# Designing a minibinder for a bacterial glutaredoxin family protein

The target was a bacterial protein of the glutaredoxin family.

Target sequence: MTGSPHITFVTRDRCSICEDLHERVLAHTKRLGIDVVTVDVDTDPALLERYGHTVPVLLRADGTVLAAGRVSTPSLLVALVAAKRSNR

Starting binder sequence: SLNLSPAQRRFLQDLYAQVEEKKGEEKALEVLLKAIEQIDRINRLKREGPLSEEAREERRREIERLAEFAAELVEDDPEERERKKRRYKRILAA

Structure prediction before any mutation:
């Protein structure tokens, strides 16, 4: 069983919305002590099928969507706090 | 999951925006994180309330505390602050 919780940021090259959310995800996950793994949606056919139309998307370890697309700072922080609480 | 109501989400969005404008981004983030945790506790106590008068009383205290905290941050005039506090209590109690 892995120790620290981690979440997955699913992204794509040449996507300004993805870059903007990624910067904010990194800043706030660092503040909250949450590990993040970044994955390119285009590297896996299963990911592309499931998330290709929704990137950027932030996923909990169980695959549920924490945040997607353009998201406000309050909404992002709510999602991150929720993720952290689930992994205690 | 936190299970925030739409009204609670709007409360958080509005609180963040007002604190950011008056006191800057770093303070707004600090306030937002505190408010999120307080709302989560309020919601957990609501789920416990049908089974425990203690939980209902604690929930009322937490609502009062958060409403006062938020009103003091965004409103300097005592009468307006009290009106905001009453409005926030209704939102948080729902």
């Amino acid at each position: 069983m892995t120790g620290s919780p981690h979440i997955t940021f699913v992204t794509r090259d040449r996507c300004s919305i993805c870059e903007d959310l990624h910067e904010r995800v990194l800043a706030h996950t660092k503040r909250l002590g949450i590990d993040v793994v970044t994955v390119d949606v285009d590297t896996d056919p299963a990911l592309l099928e499931r998330y290709g139309h929704t990137v950027p998307v932030l996923l909990r370890a169980d695959g549920t969507v924490l945040a997607a697309g353009r998201v406000s700072t309050p909404s992002l922080l709510v999602a991150l706090v929720a993720a952290k609480r689930s992994n205690r | 999951s936190l299970n925030l109501s739409p009204a609670q989400r709007r409360f958080l969005q509005d609180l963040y925006a007002q604190v950011e404008e008056k006191k800057g981004e770093e303070k707004a983030l600090e306030v937002l994180l505190k408010a999120i945790e307080q709302i989560d506790r309020i919601n957990r106590l609501k789920r416990e309330g049908p089974l425990s008068e203690e939980a209902r009383e604690e929930r009322r205290r937490e609502i009062e505390r958060l409403a006062e905290f938020a009103a003091e941050l965004v409103e300097d005039d005592p009468e307006e602050r009290e009106r905001k506090k009453r409005r926030y209590k209704r939102i948080l109690a729902a």

All structures and binding effects described here, however plausible, were computed rather than measured.

## The charged edges

Round 1 introduced E26R+E37Q+R44K into the binder's second helix, and predicted binding was essentially unchanged. E26 had formed a salt bridge with target R31, E37 had grazed target R85, and R44 had sat near that same positive charge. None of the replacements made a lasting contact. Losing an attraction may have been offset by relieving a repulsion.

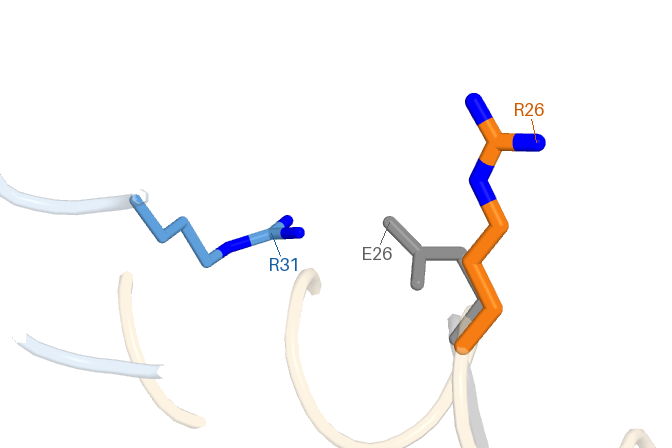
E26R is shown near target R31, with the old side chain gray, the new one orange and target residues blue. Here and below, any dashes link polar atoms that lie close in one sampled model; a bond that most other predictions lack is treated as absent in the text.

Round 2 made D40N in the same helix, and the variant was predicted to bind worse. D40 had rested against target R85 in a salt bridge, whereas neutral asparagine made no stable contact. Binder E37 took up a bridge to R85, apparently without making up the loss. The starting design remained the current lead.

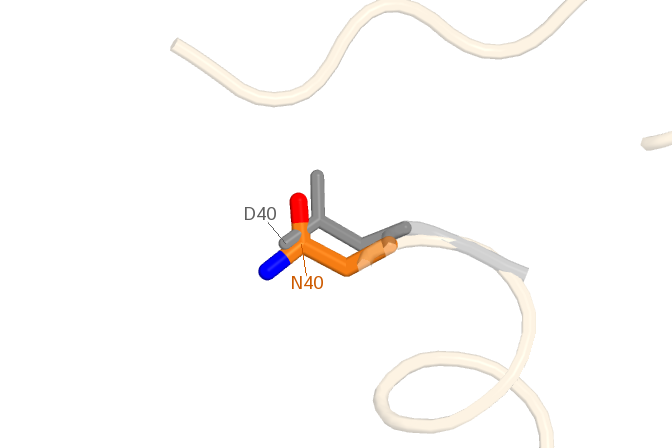
D40N is shown with the old binder overlaid on the new pose and no target residue near enough to draw.

## The hydrophobic center and its neighbors

In round 3, I36V, also in helix 2, was predicted to boost binding. Isoleucine had contacted target L77, V78 and V81, while the smaller valine met V81 and R85. Binder Q13 gained packing against target V78 and E37 against R85, although E26 lost its salt bridge. Removing one methylene group may have let the helices settle more comfortably. This variant became the current lead.

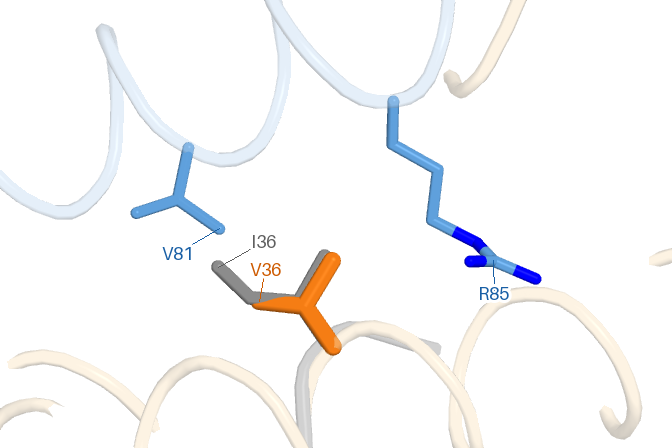
I36V is shown beside target V81 and R85, with the old binder overlaid on the new pose.

Round 4 combined Y16M+E25Q+L29Q and greatly underperformed in silico. In the current lead, Y16 of helix 1 covered target P74 and L77, while in helix 2, E25 paired with target R31 and L29 lay against it. The variant had no reliable pose. Removing an aromatic ring, a charge and a hydrophobic side chain together may have cost too much, but their effects could not be separated.

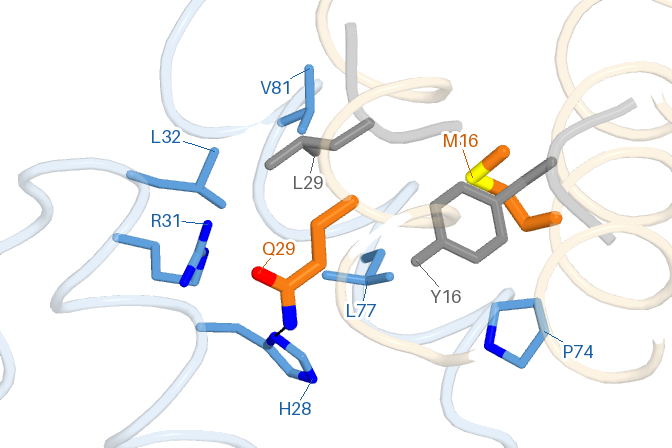
L29Q and Y16M are shown with target H28, R31, L32, P74, L77 and V81.

With Q13N+E25Q+L29Q in round 5, predicted binding was weaker. Q13, in helix 1, had packed against target P74, S75 and V78 and hydrogen-bonded to S75. The shorter asparagine only brushed that region. Q25 lost the salt bridge to target R31, although Q29 hydrogen-bonded to R31 and touched target L77. These new contacts seemed insufficient compensation.

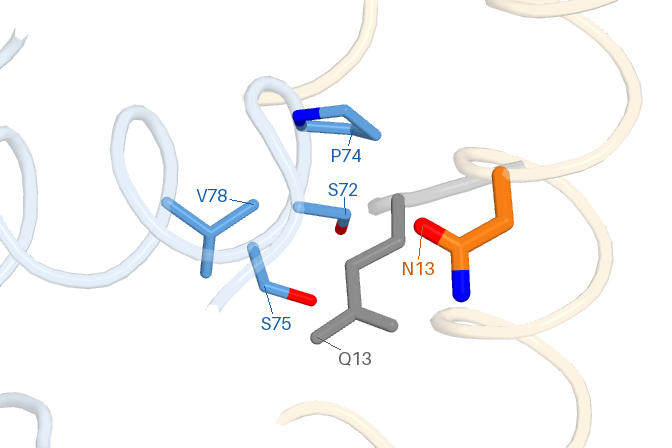
Q13N is shown near target S72, P74, S75 and V78.

Round 6 tested Q13K+E25L+L32F, which was predicted to diminish binding sharply. K13 retained only the contact with target P74, and L25 could not form a salt bridge. Binder L32, in helix 2, had nestled against target L77, V78 and V81, whereas phenylalanine traded V81 for P74. Lost polar contacts and a poorly fitting ring were both plausible causes.

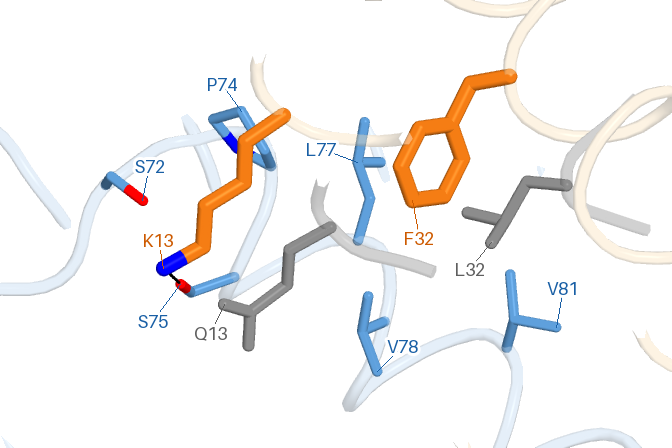
Q13K and L32F are shown with target P74, S75, L77, V78 and V81.

The round 7 variant, Q13E+Q18F+L33Q, outperformed the current lead in silico. Glutamate, similar in length to glutamine, preserved the packing at position 13 and the hydrogen bond to target S75. Position 18, in helix 1, had no persistent target contact before or after, and Q33 in helix 2 touched target V81 as leucine had. The contacts therefore did not explain the gain, and no single mutation could be credited. All three were carried forward with I36V as the current lead.

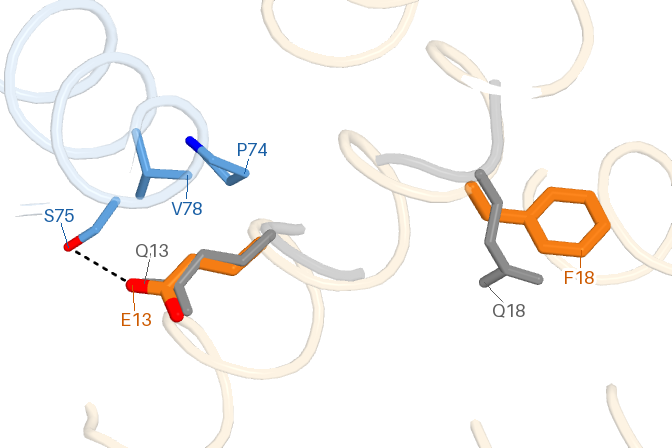
Q13E and Q18F are shown with target P74, S75 and V78.

## The rim and the N-terminal loop

Round 8 made L29F, with no appreciable change in predicted binding. Leucine had contacted target R31 and L32, and phenylalanine kept both while reaching target L77. This helix 2 position seemed to have room for a ring without profiting from it, and the mutation was not kept.

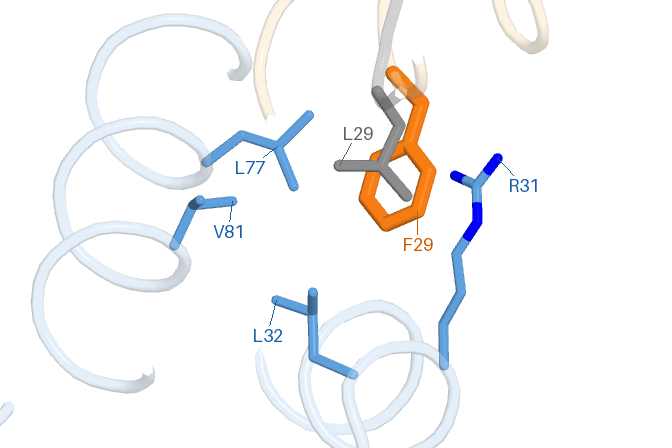
L29F is shown among target R31, L32, L77 and V81.

In round 9, L2A+R9F+E26R performed about as well as the current lead in silico. In the N-terminal loop, L2 had packed against target A82 and R85, but alanine merely skimmed target R60 and S86. In helix 1, F9 lay against target S75, V78 and A79, where arginine had made only glancing contact. R26 lost a marginal contact with target R31. Packing gained may have balanced packing lost, and none of the mutations was retained.

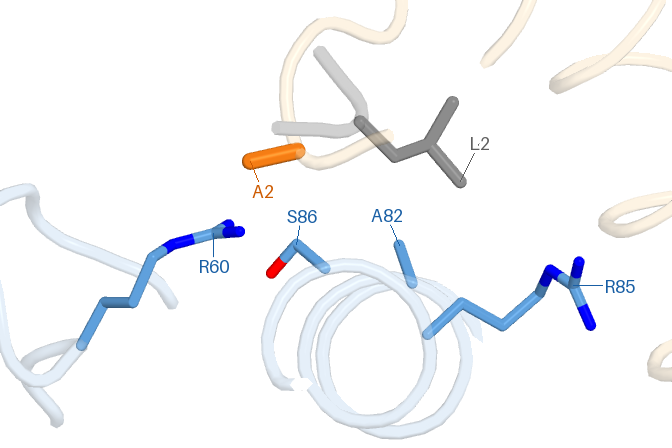
L2A is shown near target R60, A82, R85 and S86.

Round 10 brought S1L+L12W+V36F, and predicted binding was much weaker. The binder's first residue moved from target S86 to A82. In helix 1, L12 had sat against target V78, which tryptophan scarcely reached. F36 contacted target V78, V81 and A82 in place of valine's V81 and R85, and binder L4 lost target A82. The large rings may have disturbed a close fit, though neither was tested alone.

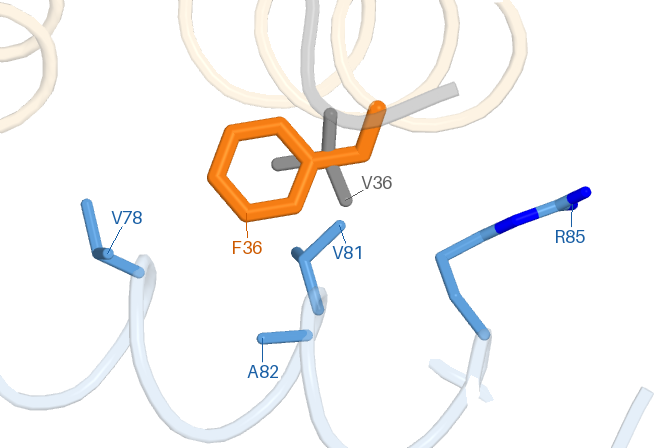
V36F is shown with target V78, V81, A82 and R85.

## The target surface from P74 to A82

The round 11 combination, L4M+L12S+L32M, was predicted to bind far worse. The three binder leucines had covered a nonpolar stretch of the target: L4 from the loop on A82, L12 on V78, and L32 on L77, V78 and V81. No dependable pose emerged for the variant. Small, polar serine and two flexible methionines probably reproduced that surface poorly.

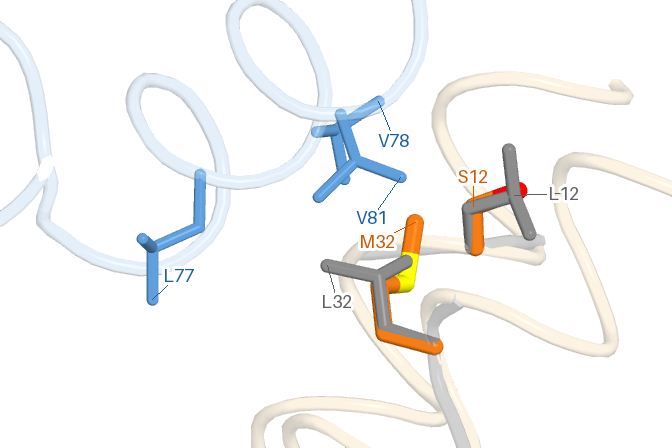
L32M and L12S are shown near target L77, V78 and V81, with the variant overlaid on the earlier pose.

Round 12 made E13D alone, which was predicted to diminish binding greatly. Aspartate kept the charge but only grazed target P74, losing the S75 hydrogen bond and the packing on S75 and V78. Binder S1 and L2 also lost their contacts. As with asparagine earlier, the side chain appeared too short for this site.

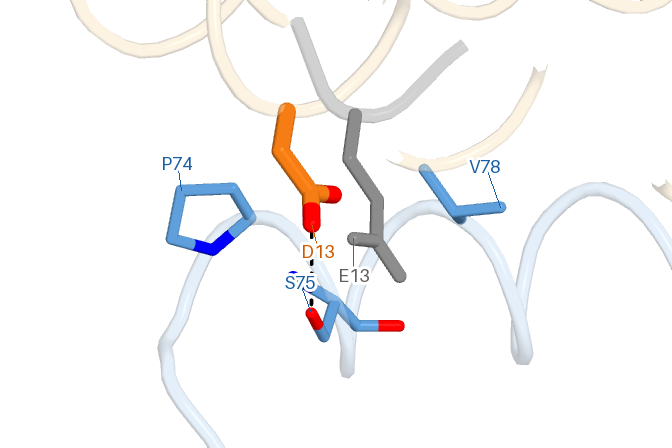
E13D is shown beside target P74, S75 and V78.

In round 13, L32W underperformed by a wide margin in silico. Leucine's fit against target L77, V78 and V81 gave way to a model with no trustworthy pose. This single mutation suggested that hydrophobicity was not enough here, and that the bulky indole could not be accommodated.

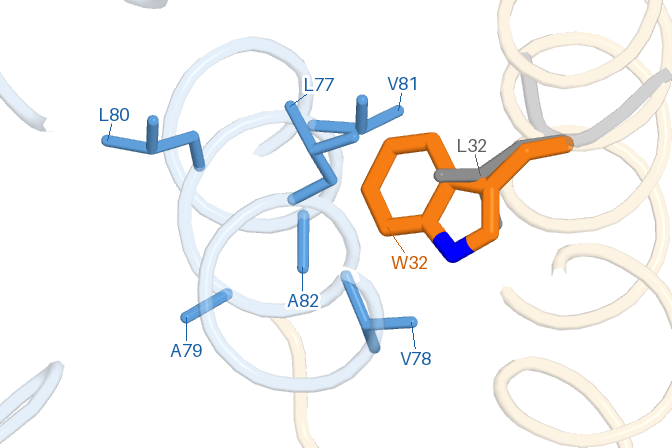
L32W is shown near target L77, V78 and V81, with the variant overlaid on the earlier pose.

For E26M+L32A+Q33W in round 14, predicted binding was far weaker. M26 lost the faint contact with target R31, and A32 kept just a trace of contact with target L77. W33 spread from target V81 onto R31, L32 and L77, and the binder shifted, rearranging its N-terminal contacts. The added bulk apparently could not replace leucine's packing next door.

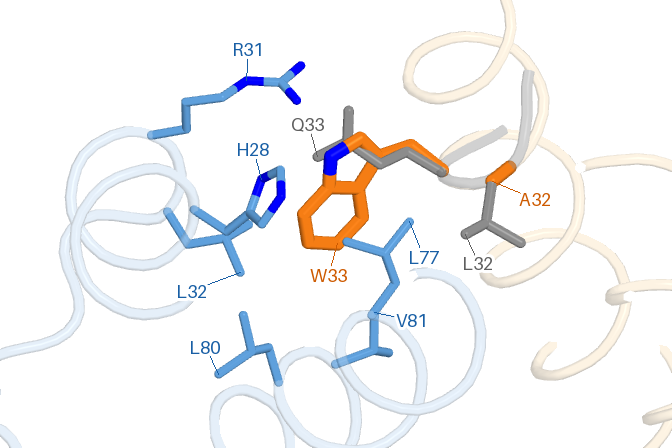
Q33W and L32A are shown with target R31, L32, L77 and V81, with the old binder overlaid on the new pose.

Round 15 made E13L, and the variant was predicted to bind worse. Leucine still packed against target P74, S75 and V78 but could not hydrogen-bond to S75. Its penalty was smaller than aspartate's, suggesting that both packing and a polar tip mattered.

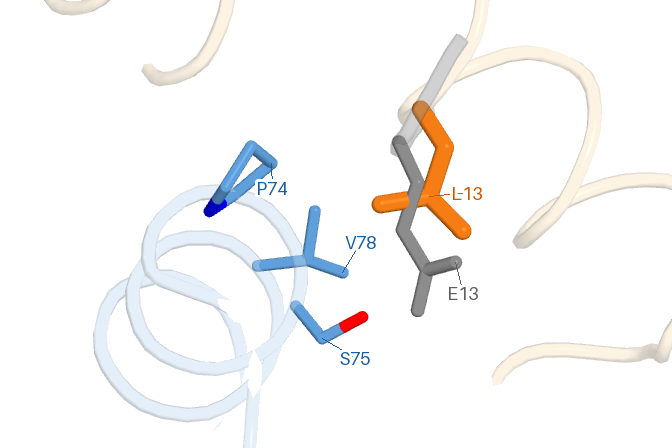
E13L is shown beside target P74, S75 and V78.

In round 16, R9K left predicted binding about the same. Arginine had only brushed target V78 and A79, and lysine made no lasting contact. This conservative change at the edge of helix 1 probably had little to disturb, and it was not adopted.

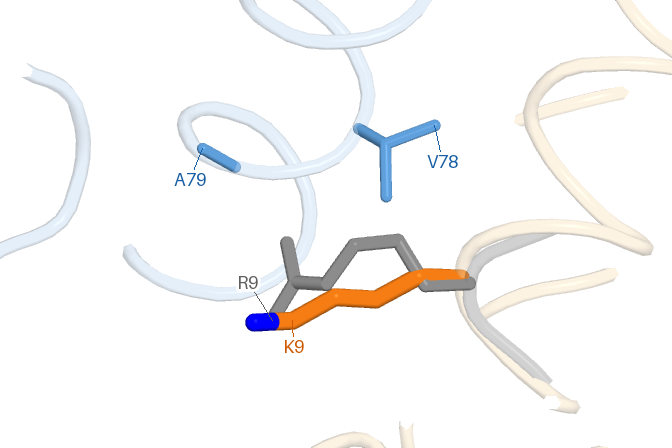
R9K is shown near target V78 and A79.

## What the target favors

The best design came from round 7 and carried Q13E+Q18F+L33Q+I36V. It was predicted to bind far better than the starting design, with a confidently modelled interface.

Best binder sequence: SLNLSPAQRRFLEDLYAFVEEKKGEEKALEVLQKAVEQIDRINRLKREGPLSEEAREERRREIERLAEFAAELVEDDPEERERKKRRYKRILAA

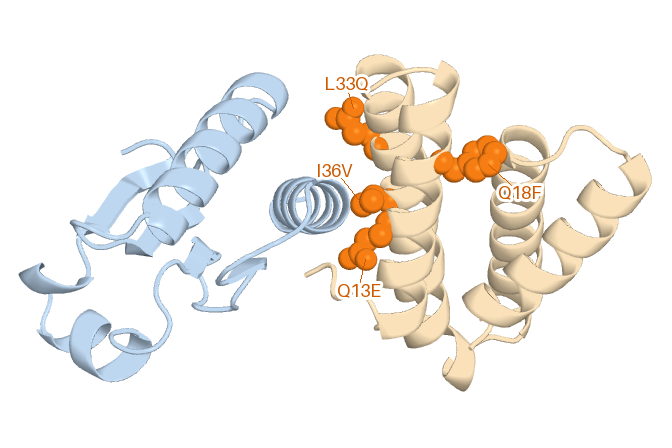
The complete complex is shown with the target pale blue, the binder pale orange and side chains that differ from the start as orange spheres.

The predictions favored closely fitted aliphatic side chains over target L77, V78 and V81. Binder position 32 did best with leucine: every variant replacing it fared far worse, although only tryptophan was tested alone. Position 36 favored valine over isoleucine. Binder L4, L12 and Y16 completed the nonpolar surface, but their importance was inferred only from combined mutations.

Beside target P74, S75 and V78, binder position 13 favored glutamate or glutamine, long enough to pack and able to hydrogen-bond. At the edges, the models favored an acidic D40 facing target R85 and, less certainly, E25 facing target R31. Binder positions 9 and 26 appeared tolerant, and position 29 accepted leucine or phenylalanine.

The predictions argued against shortening position 13 or removing its polar tip, neutralizing D40, and placing large aromatic rings at position 32 or, more tentatively, at 12 and 36.